# Nanobody mutants against a YCII-related domain-containing protein

The target was a YCII-related domain-containing protein from Actinomycetes.

Target sequence: MYFVATGTITHPDEIGPHMPEEIRVLDELREQGVVKEVFRLAVGSGVINILEAGSLEEARAHLGRLPFVALGFMNFEYAEVARLQPSRDR

Starting nanobody, numbered sequentially along the chain: QVQLQESGGGLVQSGGSLRLSCAASRNILIFSTTGWYRQAPGNQRELVASITSGGSTNYVDSVKGRFTISRDIAENTVYLQMNSLNPEDTAVYYCKGKLENIYTNIDYWGKGTQVTVSS

Computed backbone of the complex, before any changes:
Amino acid sequence: MYFVATGTITHPDEIGPHMPEEIRVLDELREQGVVKEVFRLAVGSGVINILEAGSLEEARAHLGRLPFVALGFMNFEYAEVARLQPSRDR
Amino acid sequence: QVQLQESGGGLVQSGGSLRLSCAASRNILIFSTTGWYRQAPGNQRELVASITSGGSTNYVDSVKGRFTISRDIAENTVYLQMNSLNPEDTAVYYCKGKLENIYTNIDYWGKGTQVTVSS
């Protein structure tokens, strides 16, 4: 199943000390194939993740490992999405 | 919340000097850059000088050799020493801090301080 997770950051000036662990956990989620793509807002603060997980509950549990989520600095809203498939020869 | 407060503006004669201060409510090293901008009536706000978190400085050509940006990290303060002032330097001077990290790109601005250089 695919999800779009839109993250808002509530304390952008307080997250600096947690950034090394945030990066490490994010990299782990990318390596596991859970986070397929990640984007930040070009201006402001916020993040958009494209996720693959077995359920919404699983997706929440994966992103809940991020320090910013665990400490209450970031909240995600989730939408389940389906891939729009182009025509294929197969 | 991050706040920036400028001080040190005023009226000065041509050829004079002023030192502007920008006090931050948070550690200034959270900013990837901190700097001074100015805006004269009818003009766009323009960069004057900036300093990176690592200490590298940059100046607009019109102020090189006359203005010096510096900081006191322990006091969370950035300074602009302005020497050899001329009437073209008359403007409202703004302090800016750029908060830039993995998920954030936000500019914080002070309210500005007036600098007026008389002939």

All structures and binding outcomes below came from computed predictions, and none was measured.

## 1. T104->S and Y108->D

The CDR3 swaps T104->S and Y108->D were predicted to diminish binding sharply. In the parent sequence, T104 lay against target S45 and hydrogen-bonded through its backbone to target R40, while Y108 only grazed target P12. The mutant could not be placed reliably on the target, so the effects of the lost methyl group and the added charge remained unresolved. Neither swap was kept.

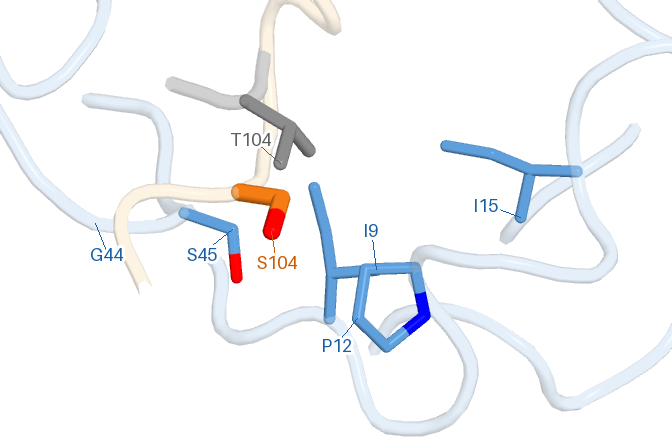
T104->S overlaid on the parent pose, with the old side chain in gray, the new one in orange and target I9, P12, I15, G44 and S45 in blue. In every panel, a dashed line is a polar contact in that particular model; the text goes by what most predictions agree on, which may be fewer bonds.

## 2. I102->V

On its own, I102->V in CDR3 diminished predicted binding and was discarded. I102 had rested against the helical target residues M19 and I23. The mutant's binding position was uncertain, but valine is one carbon smaller and may have covered this hydrophobic patch less well.

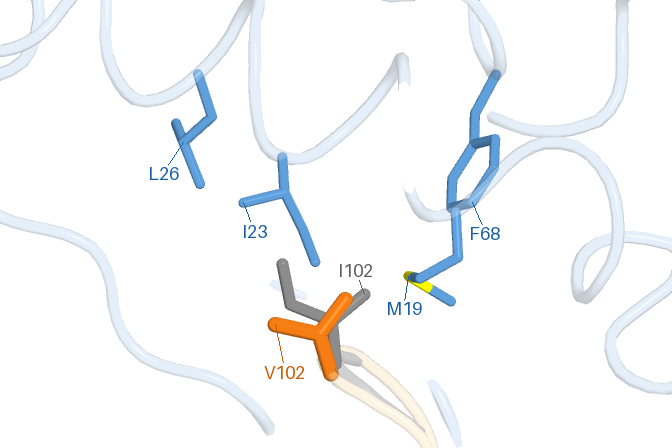
I102->V with target M19, I23, L26 and F68.

## 3. Y103->H and I106->Y

Pairing Y103->H with I106->Y in CDR3 was predicted to diminish binding greatly, and the parent sequence was retained. Y103 had nestled among target I9, E22, V47, F68 and M74, with a hydrogen bond to E22 and a backbone pairing with G46. Binder I106 had touched target P12 and G44. No dependable complex emerged, although histidine plausibly suited the largely nonpolar pocket poorly, and tyrosine may have crowded the target loops.

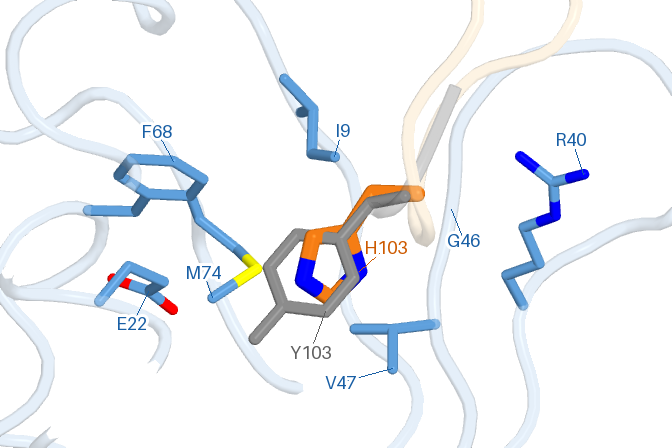
Y103->H overlaid on the parent pose, among target I9, E22, V47, F68 and M74.

## 4. Y103->R and N105->F

With Y103->R and N105->F, predicted binding was severely diminished, and both swaps were dropped. N105, also in CDR3, had hydrogen-bonded to the backbone of target A42 and paired its own backbone with target G44. The new contacts could not be established. Phenylalanine lacks asparagine's hydrogen-bonding amide, and arginine would bring a charge into the pocket that held Y103, so either could have been costly.

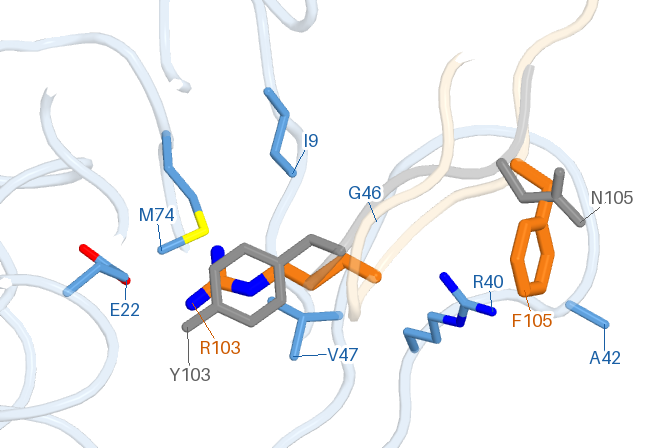
Y103->R and N105->F overlaid on the parent pose, near target I9, E22, R40, A42 and V47.

## 5. L99->S and Y108->L

The mutant carrying L99->S and Y108->L showed diminished binding in the prediction and was set aside. L99 in CDR3 had leaned on the target loop at P12 and D13. A small, polar serine might have left that loop less covered, but the modelled placement was unreliable and the second swap could also have contributed.

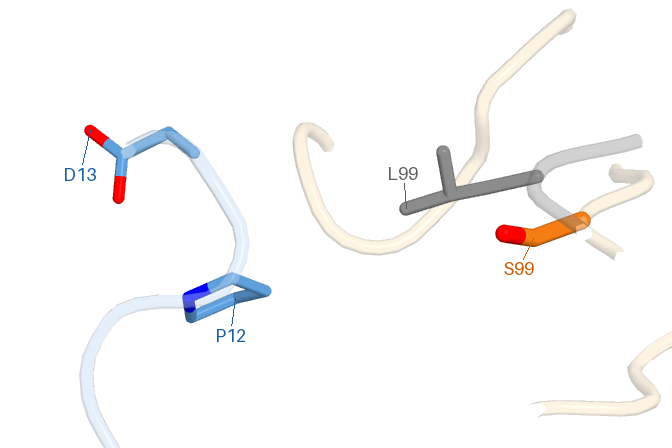
L99->S beside target P12 and D13.

## 6. I102->L and Y103->F

Together, I102->L and Y103->F were predicted to leave binding essentially unchanged, so the parent sequence stood. L102 kept contact with target I23 but lost M19. Binder F103 gave up the hydrogen bond to target E22 and the contact with M74, yet stayed in the pocket, kept the backbone bond to G46 and reached M19. The tyrosine hydroxyl therefore appeared dispensable, although the swaps may have offset each other.

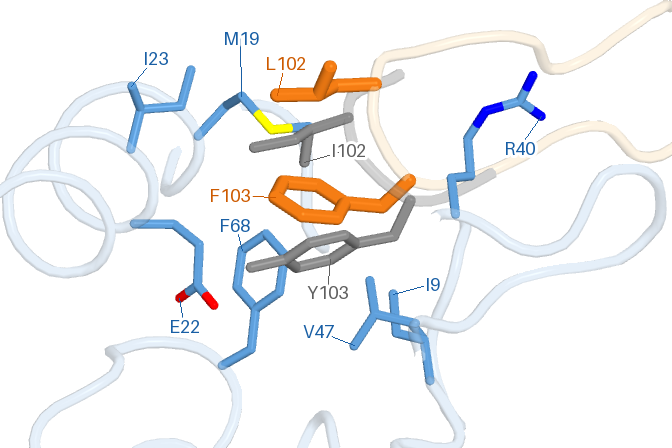
I102->L and Y103->F with target I9, M19, E22, I23, V47 and F68.

## 7. Y103->H and I106->Q

Predicted binding was strongly diminished by Y103->H with I106->Q, and neither was carried forward. Both swaps added polarity where the parent sequence had made nonpolar contacts, in the pocket around target I9 and F68 and beside target P12. That was a possible cause, but the complex was too uncertain to confirm it.

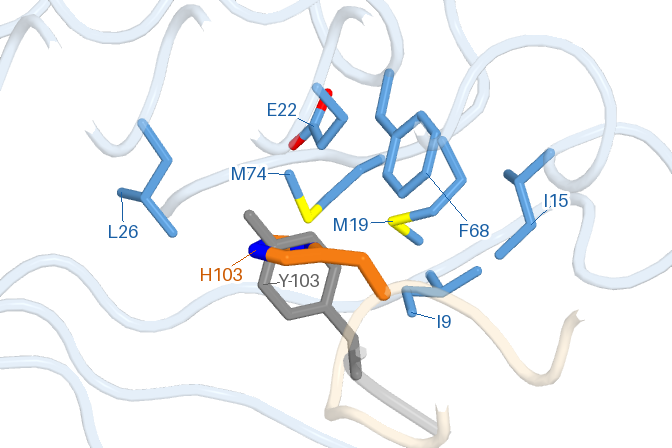
Y103->H with target I9, M19, E22, F68 and M74.

## 8. L99->R and T104->D

The swaps L99->R and T104->D were predicted to diminish binding markedly and were rejected. They put charges in place of neutral side chains that had met target P12 and D13 (from L99) and target S45 (from T104). Although target D13 and R40 offered opposite charges nearby, no trustworthy arrangement was found in which to assess salt bridges.

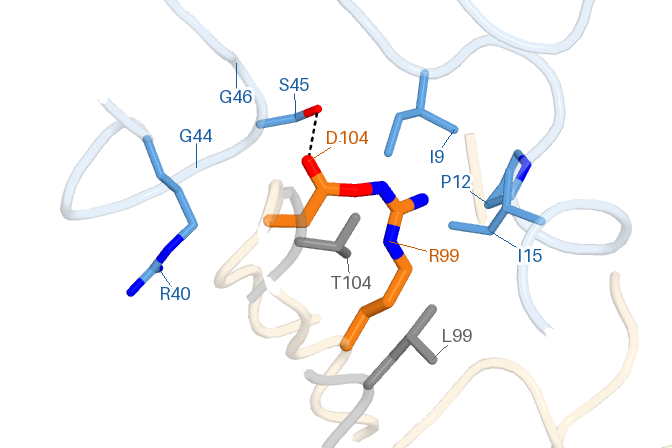
T104->D and L99->R with target I9, P12, I15, R40 and S45.

## 9. Y103->L and I106->L

Introducing Y103->L and I106->L greatly diminished computed binding, leaving the parent sequence in place. Both side chains were hydrophobic, yet the mutant had no well-defined position on the target. Leucine may have filled the pocket around target I9, V47 and F68 less fully than an aromatic ring, or its branching may have fitted worse than isoleucine's against target P12 and G44.

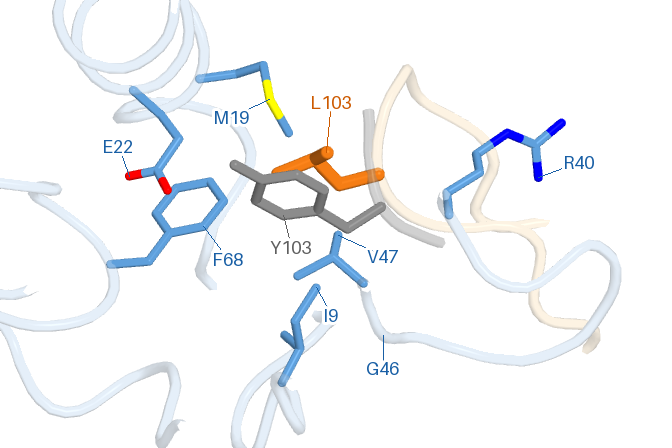
Y103->L with target I9, M19, E22, V47 and F68.

## 10. N101->S and Y103->P

The CDR3 pair N101->S and Y103->P was predicted to diminish binding steeply and was not kept. N101 had touched target M19, and the mutant's own contacts were indeterminate. Proline removed both the aromatic ring and the backbone NH at position 103, which could have emptied the pocket and disturbed the pairing with target G46.

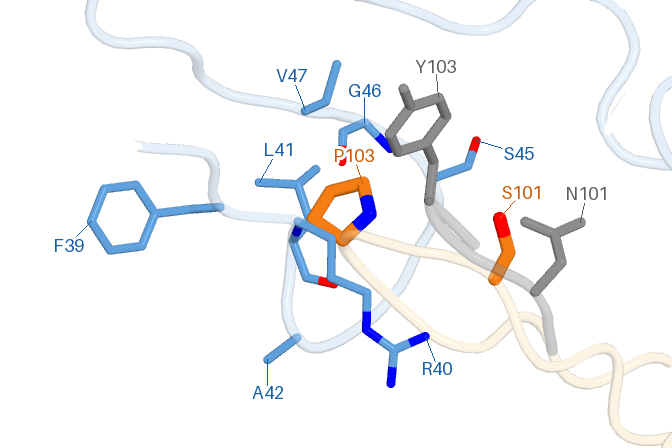
Y103->P and N101->S overlaid on the parent pose, near target R40, A42, S45, G46 and V47.

## 11. R26->K and I102->Y

R26->K in CDR1 and I102->Y in CDR3 were predicted to boost binding, and this mutant became the parent sequence. R26 had formed a salt bridge with target D13, whereas K26 lay against D13 and bridged to both D13 and E14 of that acidic loop. The binder's framework residue V2 also gained a backbone hydrogen bond to target D13. Y102 met target M19 and I23 as isoleucine had, but with a broader side chain. Either swap, or both, could have accounted for the gain.

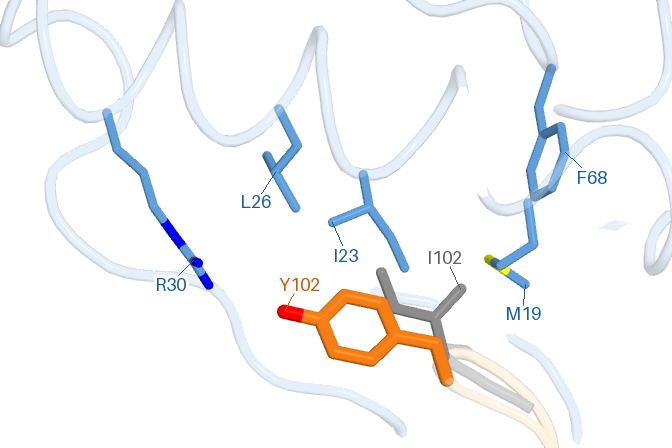
I102->Y with target M19, I23, L26, R30 and F68.

## 12. K98->L and Y103->F

Adding K98->L and Y103->F boosted predicted binding, and both entered the parent sequence. CDR3 position 98 had no persistent target contact before or after. F103 lost the hydrogen bonds to target E22 and G46 and the contacts with I9, V47 and M74, settling against M19, E22, I23, L26 and F68. Elsewhere, binder Y102 lost target M19, and binder T104 lost a hydrogen bond to target S45.

These contacts did not readily explain the gain. Because Y103->F had been part of a neutral pair in mutant 6, the new neighbor Y102 or an indirect effect of L98 may have mattered.

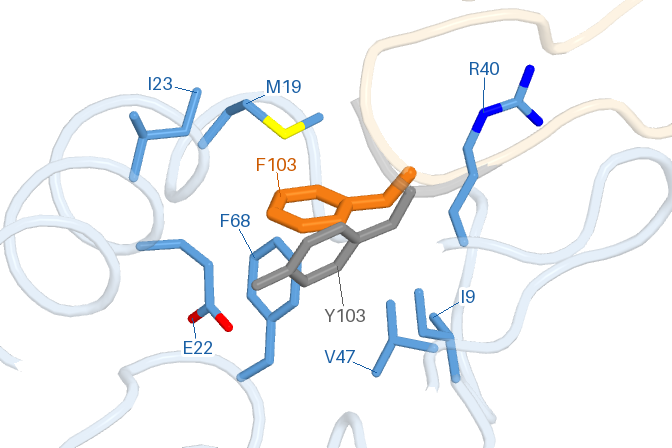
Y103->F with target I9, M19, E22, I23, V47 and F68.

## 13. Y102->H

The single swap Y102->H was predicted to diminish binding, so tyrosine stayed. Both rings touched target I23, leaving the loss unexplained by contacts alone. Taken with the earlier valine and leucine mutants, the result suggested that this helical surface preferred a sizeable, mostly nonpolar partner.

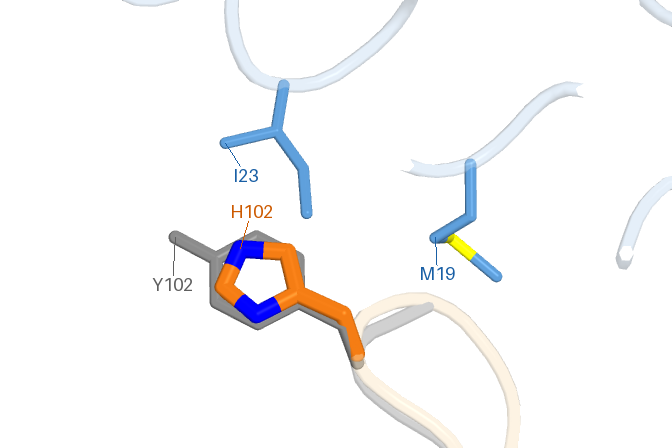
Y102->H beside target M19 and I23.

## 14. T104->E and I106->Q

Modelled binding was heavily diminished by T104->E with I106->Q, and the pair was discarded. T104 had touched only target S45, while E104 added contact with target I9, a hydrogen bond to S45 and a backbone hydrogen bond to R40. However, Q106 kept only target G44, losing P12 and S45. The binder's Q1 and V2 also parted from target P12 and D13. Weaker coverage of that loop, perhaps with the cost of placing a charge beside target I9, apparently outweighed the new bonds.

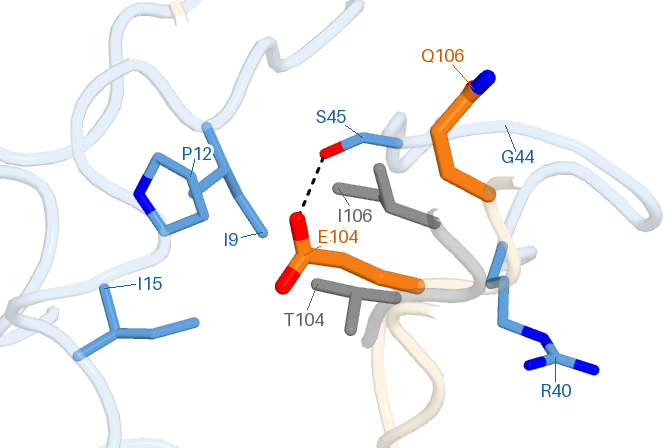
T104->E and I106->Q with target I9, P12, R40, G44 and S45.

## 15. T104->V

T104->V alone was predicted to boost binding and was adopted into the parent sequence. Valine preserved the contact with target S45 and added I9 and P12, while binder N105 gained contact with target V43. The swap replaced a hydroxyl with a methyl group at nearly constant shape, which probably suited the nonpolar surface between the target's I9 strand and P12 loop.

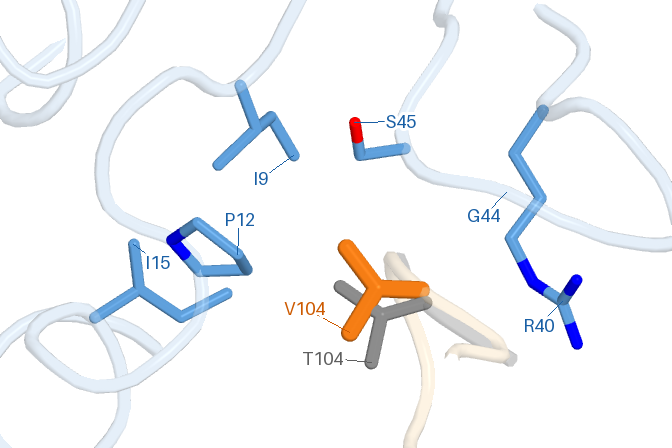
T104->V with target I9, P12, I15 and S45.

## 16. N101->D

With N101->D, predicted binding was diminished, and asparagine was retained. D101 still touched target M19, and binder F103 picked up target L26. However, binder V104 lost target I9 and P12, and binder N105 lost target V43. A negative charge beside methionine, and near the target's E22, may have shifted CDR3 enough to loosen those contacts.

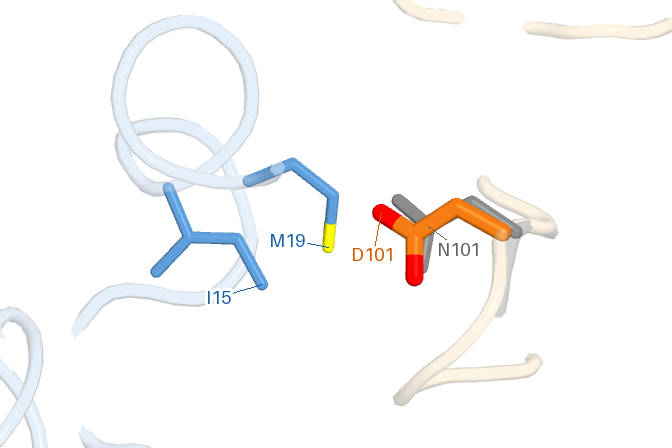
N101->D beside target I15 and M19.

## 17. K26->Q and L99->H

Combining K26->Q with L99->H was predicted to diminish binding substantially, and neither swap was kept. Q26 still touched target D13 and hydrogen-bonded to it, but the salt bridges to D13 and E14 disappeared. Binder H99 held target P12 but lost D13, and binder V2 and I30 also separated from that aspartate. The loss was consistent with a weakened hold on the acidic loop, although the swaps were not tested separately.

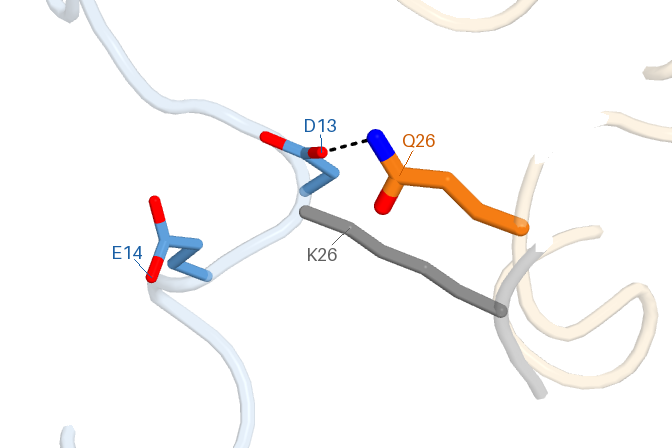
K26->Q beside target D13 and E14.

## The final design and what the predictions favored

Mutant 15 was the best design overall, carrying R26->K, K98->L, I102->Y, Y103->F and T104->V. Together these swaps were predicted to boost binding greatly over the starting nanobody, with moderate confidence in the modelled interface.

Final sequence: QVQLQESGGGLVQSGGSLRLSCAASKNILIFSTTGWYRQAPGNQRELVASITSGGSTNYVDSVKGRFTISRDIAENTVYLQMNSLNPEDTAVYYCKGLLENYFVNIDYWGKGTQVTVSS

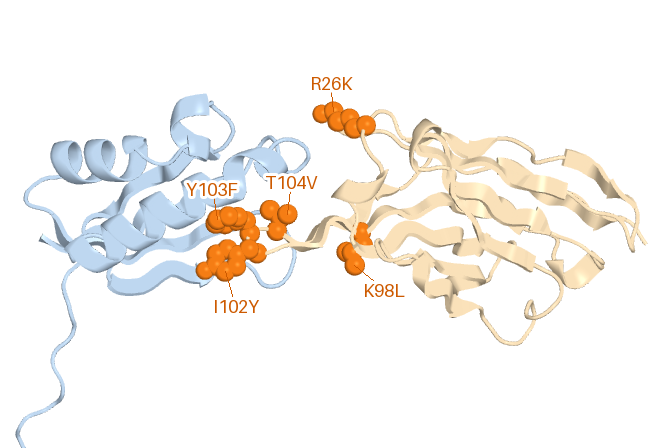
The final complex, with the target in pale blue, the binder in pale orange and side chains that differ from the start as orange spheres.

The predictions favored a largely hydrophobic CDR3 centered on an aromatic ring at position 103. In the final model, F103 sat among target I9, I15, M19, E22, I23 and F68. Beside it, the preferred side chains were a large, mostly nonpolar one at 102, against target I23, and a compact hydrophobic one at 104, against target I9 and P12. Neutral asparagine was favored over aspartate at 101.

The target's loops called for mixed chemistry, though this evidence came from paired swaps. Binder L99 and I106 covered target P12, and binder N105 hydrogen-bonded to the target backbone at A42 and G44. A positive charge at binder position 26 matched target D13 and E14, with binder V2 and I30 also resting on D13.

The predictions argued against valine or histidine at 102 and aspartate at 101. They also disfavored every pair that put anything other than tyrosine or phenylalanine at 103, an acid at 104, a polar residue at 99 or 106, or a neutral glutamine at 26. Overall, they favored aromatic and aliphatic side chains on the target's hydrophobic surface, flanked by backbone hydrogen bonds and a positive charge at its acidic loop.